# A helical minibinder for a Liquorilactobacillus hydrocarbon binding protein

The binder covered a mostly helical surface of the target, a hydrocarbon binding protein from Liquorilactobacillus. Leucine, isoleucine and aromatic side chains lined much of this surface, alongside a few charged residues and short stretches of loop. The 66-residue minibinder lay across it with two helices.

Target sequence: MDVKLFHELLNNNEHTTLFGYALIRDALLPDLIGDNANILYWSGKKLAREFLLTTETDLPLFFKQANWGDLKKIKNDKKQQIFKLDGAIVTQRIKRTPKADFLLEAGFIAETIQNQRGFISETIIKDIDKRKNAVTFLNQLDPNDPIDPNLVPEQEPFHLTDTPQEESEKD

Starting binder: NITAEQIEEVMKQIKEVVEKLKKVEEEIKAAGEPNPELFKQFDELLEEFLELVAELWILVNQFLAQ

Backbone model:
């Protein structure tokens, strides 16, 4: 995937309706994937290799700009990180789609942390809180399993703009 | 300009790629040890999948806007 094409999308604020987003993410795509939900996790990892985020604060910013929600790291140590995801889009997905998945996000987090920390990393969905409309991710690093230096992404860092793209559509 | 038939064609292509991904994943498991050619094939299919999903997104949004 040529990530440079997506830089134009960050600068182009074309509208996507909530209906159109939900139709793709929570209806059509799950139907097309069927029992193969792990494809979303692997796809999230691939996106993170293409959209290479080198700074820890870039992960929440990417989630915001991609309209994946408001991501916050709530625990961080050598072997574990816990992320909480909420916000308007997460609320809408949880309320409308009882089986809403977040495997794409989990894969993206796992690969991003792996690339930043240099150790094998996986992320699971620890909890989907339907009362608070929040998702909890558990990222686990294996400090005894460093990544192969030859497998480090060769992509240039994906530069998130200092200005959110939603603000650029005005005058 | 965007028709339901165009959207259905992309959906069919996504289903086909999903089946190929499933087959390559089974081949990776059957190999019993890392196989760089199978990992490369899997990565290429994931790229095709993501490109088709992006195309589906564009077509659906344009269809809904017309």
């Amino acid at each position: 995937m040529d990530v440079k094409l997506f830089h134009e999308l960050l600068n182009n604020n074309e509208h996507t309706t909530l209906f159109g987003y939900a139709l793709i993410r929570d209806a059509l795509l799950p139907d097309l994937i069927g029992d193969n939900a792990n494809i979303l996790y692997w796809s999230g990892k691939k996106l993170a290799r293409e959209f290479l985020l080198t700074t820890e604060t870039d992960l929440p910013l990417f989630f915001k700009q991609a309209n994946w929600g408001d991501l916050k790291k709530i625990k961080n140590d050598k072997k574990q990180q816990i992320f909480k995801l909420d916000g308007a889009i997460v609320t809408q997905r949880i309320k409308r789609t009882p089986k809403a998945d977040f495997l794409l996000e989990a894969g993206f987090i796992a690969e991003t942390i792996q690339n930043q920390r240099g150790f094998i990393s996986e992320t699971i969905i620890k909890d989907i809180d339907k009362r608070k409309n929040a998702v909890t991710f558990l990222n686990q690093l294996d400090p005894n399993d460093p990544i192969d230096p030859n497998l480090v992404p060769e992509q240039e860092p994906f530069h998130l703009t200092d200005t959110p793209q939603e603000e650029s559509e005005k005058d | 300009n965007i028709t339901a038939e165009q959207i259905e064609e992309v959906m069919k292509q996504i289903k086909e790629v999903v089946e190929k991904l499933k087959k390559v994943e089974e081949e990776i498991k059957a190999a019993g040890e890392p196989n760089p050619e199978l990992f490369k094939q899997f990565d290429e299919l994931l790229e095709e999948f993501l490109e088709l999903v992006a195309e589906l997104w564009i077509l659906v949004n344009q269809f809904l806007a017309q």

All structures and changes in binding described here were computed, and none was measured. Each candidate was made from the baseline, the best design up to that point, and compared with it. Edits always refer to the binder.

## Helix 1 and the target's N-terminus

Predicted affinity after V18L and E25I stood below that of the baseline. Both edits were on helix 1. The binder's Val18 had rested against the target's Ile33, Asn36 and Ile39, and leucine traded Asn36 for Leu32. Ile25 packed against the target's Trp42, which glutamate had only grazed. The longer side chain at 18 may have fitted less well, but the edits were not tested separately. Neither was kept.

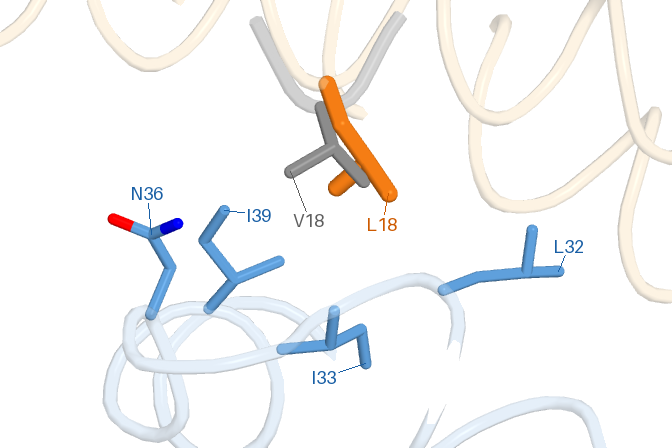
V18L beside target Leu32, Ile33, Asn36 and Ile39, with the old side chain in gray, the new one in orange and the target's residues in blue. Dashes in these pictures mark polar contacts in a single prediction; some don't hold up in repeat predictions, and the text doesn't count them.

The predicted outcome of L21E and E51I was no real change in binding. On helix 1, Glu21 still leaned on the target's Ile39 as leucine had, presumably through its methylene groups, although the binder's Val18 lost that contact. Position 51, on helix 2, only brushed the target's Met1 with either side chain. The baseline stayed.

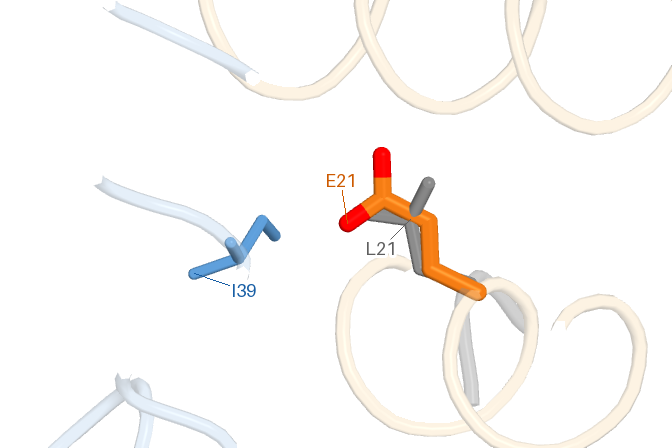
L21E next to target Ile39.

## The surface around the target's Trp42 and Lys46

The candidate with K22E and L46F gave a large predicted loss of affinity and could not be placed reliably on the target. The binder's Lys22 had hardly reached the target's Asn36, whereas its Leu46, on helix 2, had sat against the target's Trp42 and Lys46. A rigid phenyl ring may have been too bulky there, though the charge reversal at 22 could also have contributed. Both edits were dropped.

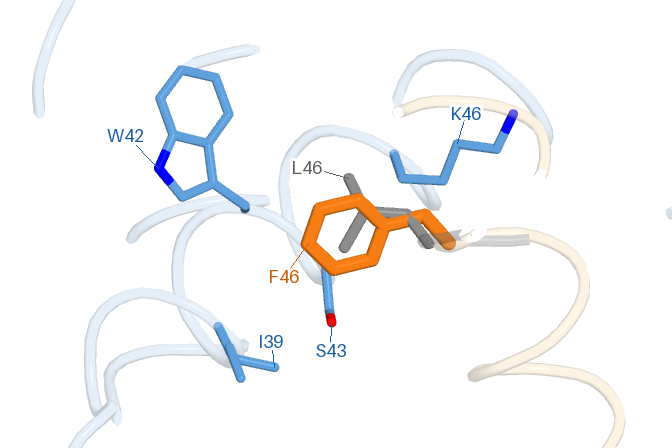
L46F among target Ile39, Trp42, Ser43 and Lys46.

M11Q, L50V and N61H brought the modelled affinity down. The binder's Gln11 kept methionine's contact with the target's Leu32, and His61 added Gly20 to the existing contact with Thr16. Val50, midway along helix 2, still reached the target's Met1, Ser43, Lys46 and Leu47, but the binder's Phe49 came off Leu29. A shorter side chain at 50 and a polar one at 11 may both have weakened hydrophobic packing. The baseline was retained.

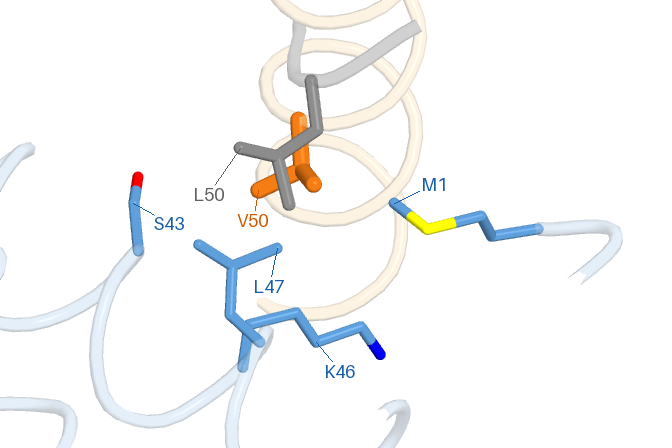
L50V facing target Met1, Ser43, Lys46 and Leu47.

Relative to the baseline, the candidate with L46F, L50F and E51N was expected to bind far worse. No dependable bound structure emerged, and it was discarded. The binder's Glu51 had contributed little contact, but its two leucines, a helical turn apart, had both pressed on the target helix carrying Lys46. Two aromatic rings there plausibly kept the helices from closing together.

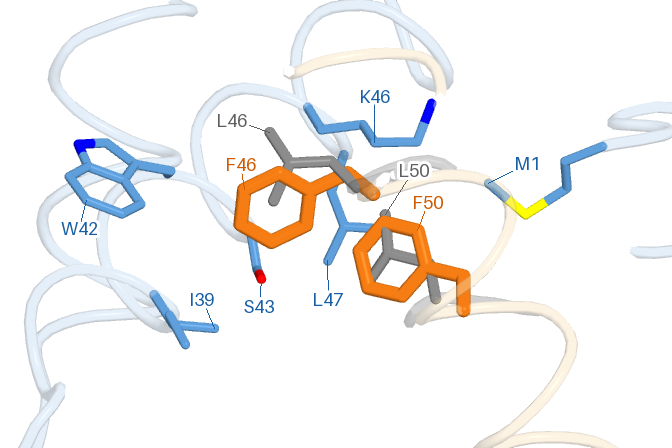
L50F and L46F with target Met1, Ile39, Trp42, Ser43, Lys46 and Leu47.

Computed affinity after F49L, L50A and N61R fell far below the baseline's, again with the binding position uncertain. The binder's Phe49 had spanned the target's Leu29, Ile33 and Ile39, Leu50 had covered the adjoining patch, and Asn61 had met Thr16. Shrinking two neighbouring hydrophobic residues probably hollowed out the interface, and the arginine's own effect could not be judged. Nothing was carried forward.

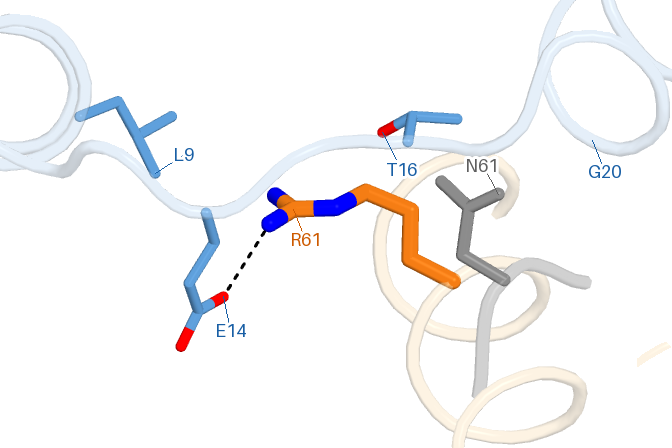
N61R near target Leu9, Glu14, Thr16 and Gly20.

The outcome of D43M and L46N was a large predicted loss of binding. The binder's Asp43 had formed salt bridges with the target's Lys46 and Arg49, which neutral methionine could not do. Its Met43 and Asn46 both contacted only the target's Trp42. Losing the charge pairing while putting a polar amide in a hydrophobic site was the likely cost, and the pair was rejected.

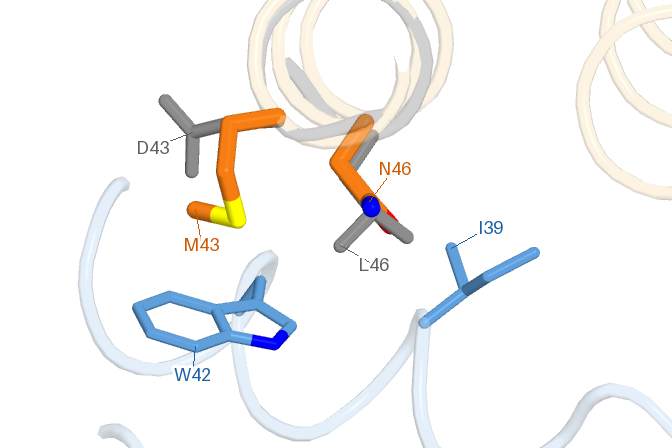
L46N and D43M beside target Ile39 and Trp42, with the old binder laid onto the new pose.

Combining K15Y, V18F and E47D gave a steep drop in predicted affinity. The binder's Tyr15 stayed on the target's Leu32, and Phe18 added Leu32 to valine's partners. Asp47 kept the salt bridge to the target's Lys46 but lost glutamate's hydrogen bond to the Met1 backbone, which the binder's Glu51 took over. The binder's Met11 and Phe49 left the target's Leu32 and Leu29, respectively, suggesting that the new rings had wedged the surfaces apart. The baseline was unchanged.

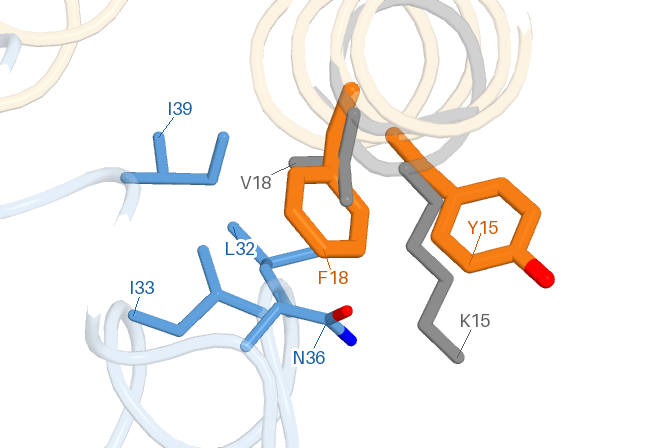
V18F and K15Y against target Leu32, Ile33, Asn36 and Ile39.

L46V with L64E also sent computed affinity sharply down and was set aside. The binder's Val46 touched the target's Ser43 as well as Trp42 and Lys46, and Glu64, at the end of helix 2, remained against Phe19. The contacts alone did not explain the drop. Valine is shorter than leucine and less suited to a helix, and a carboxylate is a poor partner for an aromatic face, so either edit could have mattered.

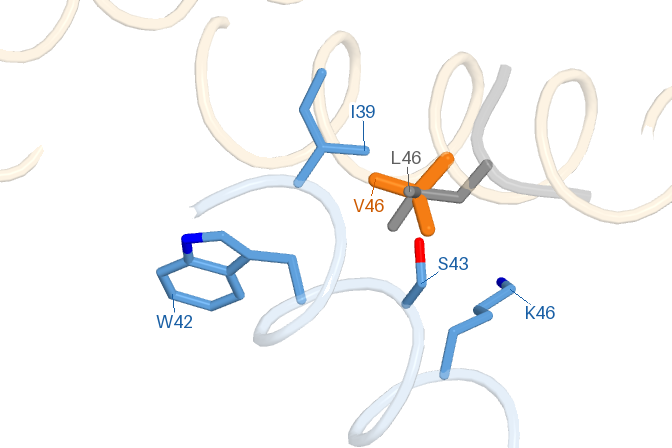
L46V with target Ile39, Trp42, Ser43 and Lys46.

Compared with the baseline, L50Y and L56A were predicted to weaken binding greatly, and the complex could not be modelled with confidence. Tyrosine may have overfilled the binder's Leu50 site beside the target's Met1 and Leu47. Farther along helix 2, alanine removed most of the side chain that had packed on the target's Ile24. Neither edit was adopted.

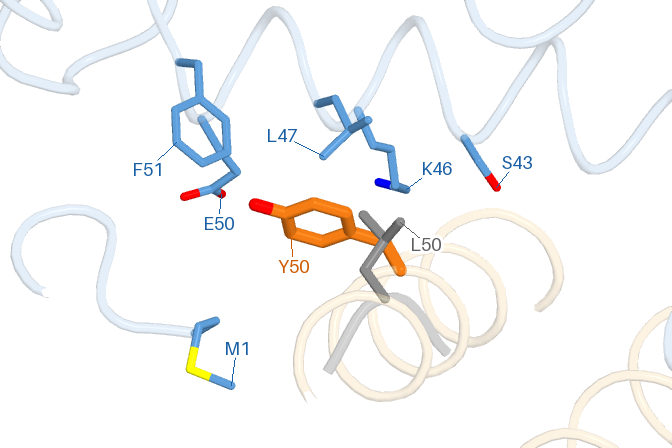
L50Y among target Met1, Ser43, Lys46, Leu47, Glu50 and Phe51.

Modelled affinity after L21I and E25H stood above that of the baseline. The binder's Ile21 kept the target's Ile39 and also reached Trp42, while His25 packed on that tryptophan where glutamate had scarcely touched it. Branched hydrocarbon and an imidazole ring both suit an indole surface. On helix 2, Asp43, Phe49 and Glu51 gained packing against the target's Lys46, Ser43 and Met1, respectively. Ile25 had also reached Trp42 in an earlier, unsuccessful candidate, so that contact alone was no guarantee. Both edits entered the baseline.

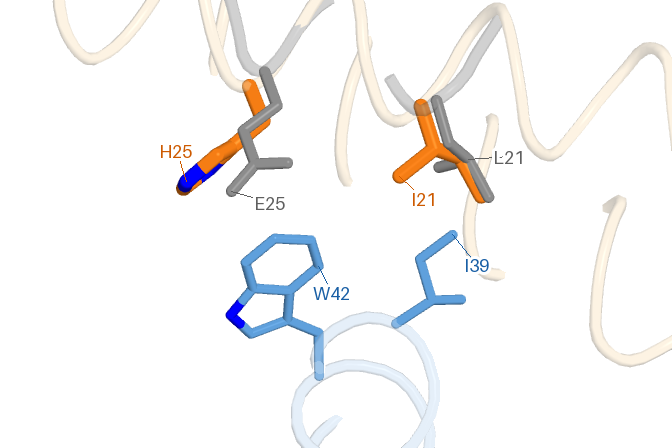
L21I and E25H beside target Ile39 and Trp42.

For D43S, F49I and E51D, the computed outcome was a large loss of binding. The binder's Ser43 offered only a hydrogen bond to the target's Lys46 in place of the salt bridges. Ile49 lost the target's Leu29 and Ile33 and only skimmed Ile39 and Ser43. The shorter Asp51 lost the hydrogen bond to the target's Met1 backbone, and the binder's Leu50 also came off the target's Ser43. Every edit thinned the interface, and none was kept.

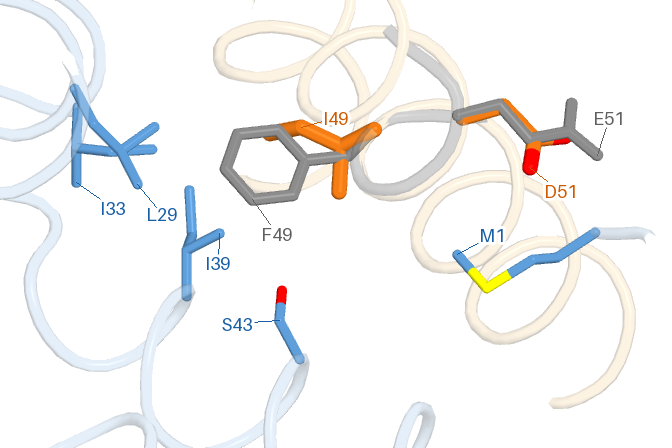
F49I and E51D with target Met1, Leu29, Ile33, Ile39 and Ser43.

## Contacts from the target's Thr16 to Trp42

The candidate carrying K15R and W57S showed a predicted gain in affinity and became the baseline. The binder's Arg15 still lay on the target's Leu32, and its guanidinium formed a new salt bridge with Asp31. Ser57 kept only Ile24 of tryptophan's target partners, giving up Thr16 and Tyr21, while the binder's Asn61 gained a hydrogen bond to Thr16. The new polar contacts may have outweighed the lost packing, though neither edit could be credited alone.

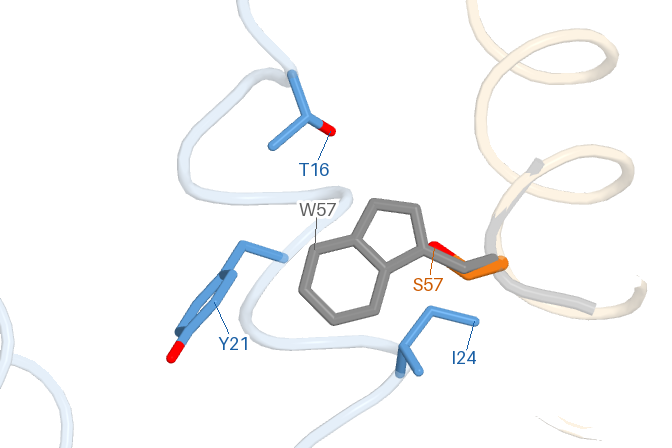
W57S facing target Thr16, Tyr21 and Ile24.

E16G, E51I and F63Y left predicted affinity about level. Binder positions 16 and 63 had no lasting contact with the target before or after, and Ile51 only grazed the target's Met1 and Phe6. The binder's Ser57 came off the target's Ile24, and its Asn61 went from hydrogen bonding with Thr16 to simple packing, at no evident net cost. The baseline stayed.

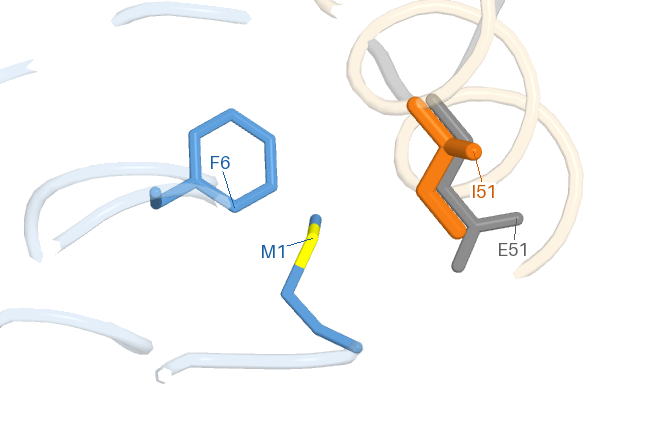
E51I near target Met1 and Phe6.

Against the baseline, the candidate with L46M and S57F was expected to bind worse. The binder's Met46 held the target's Trp42 but exchanged Lys46 for Ser43. Phe57 regained the target's Thr16 alongside Ile24. However, the binder's Asp43 lost its packing on the target's Lys46, and Phe49 lost Leu29 and Ser43, suggesting that helix 2 had become less well seated. Both edits were dropped.

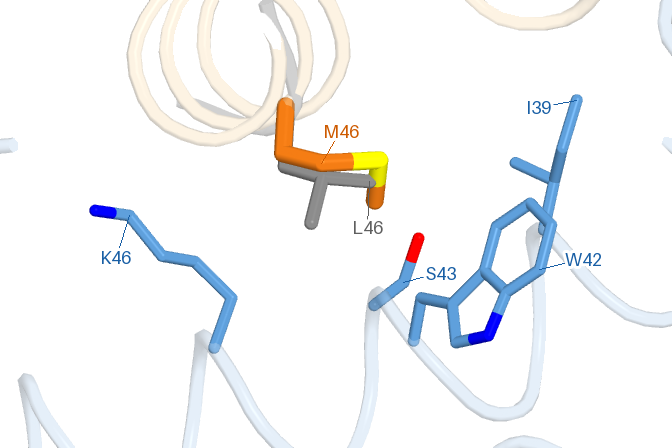
L46M with target Ile39, Trp42, Ser43 and Lys46.

Predicted affinity after K22M, E47G and F63Y rose above the baseline's. The binder's Lys22 had by then rested on the target's Asn36, and methionine extended this to Ile39 and Trp42, a hydrophobic patch suited to its flexible, uncharged chain. Gly47 gave up the salt bridge with the target's Lys46 and the hydrogen bond to Met1, but also removed a negative charge near the target's Glu50. Tyr63 remained off the interface. Added packing and reduced repulsion were both plausible causes, and all three edits were kept.

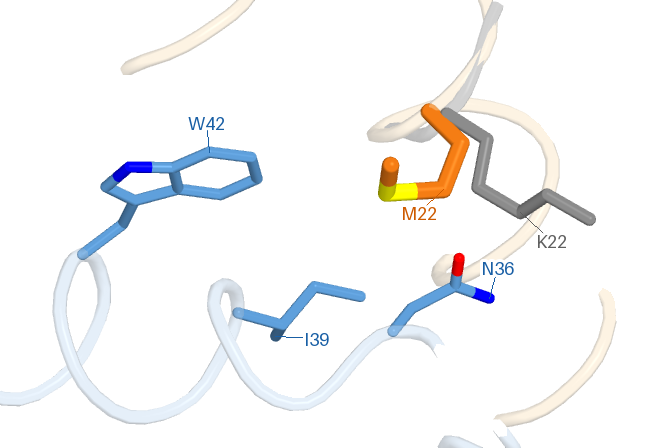
K22M against target Asn36, Ile39 and Trp42.

## What this target wants

The best design carried K15R, L21I, K22M, E25H, E47G, W57S and F63Y. It was predicted to bind far better than the starting design, with a confidently modelled interface.

Final binder: NITAEQIEEVMKQIREVVEKIMKVHEEIKAAGEPNPELFKQFDELLGEFLELVAELSILVNQYLAQ

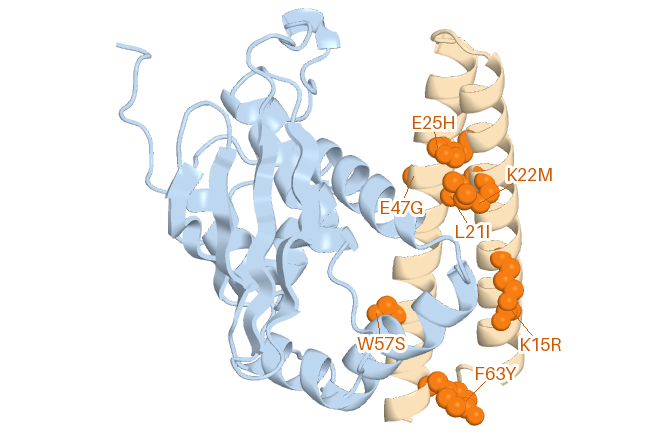
The whole final complex, with the target in pale blue, the binder in pale orange and side chains that differ from the start as orange spheres.

The predictions favored a close-fitting hydrophobic centre on helix 2: Leu46 against the target's Trp42 and Lys46, Phe49 across Leu29, Ile33 and Ile39, and Leu50 between Met1 and Leu47. Every candidate that altered one of these fared worse, although always in company with other edits. On helix 1, they favored compact Val18, with Ile21, Met22 and His25 covering the target's Ile39 and Trp42. Toward the ends of the interface, the best design kept hydrophobic Met11 and Ile14 on the target's Leu32, Leu56 and Val60 on Ile24, and Leu64 on Phe19.

Around that centre, the predictions favored matched charges, with the binder's Asp43 facing the target's Lys46 and Arg49, and its Arg15 facing Asp31. The binder's Trp57 and Glu47 were dispensable in the combinations tried, and position 51 tolerated isoleucine. The predictions argued against larger side chains at 18, aromatic rings at 46 or 50, smaller residues at 46, 49 or 50, and loss of the negative charge at 43.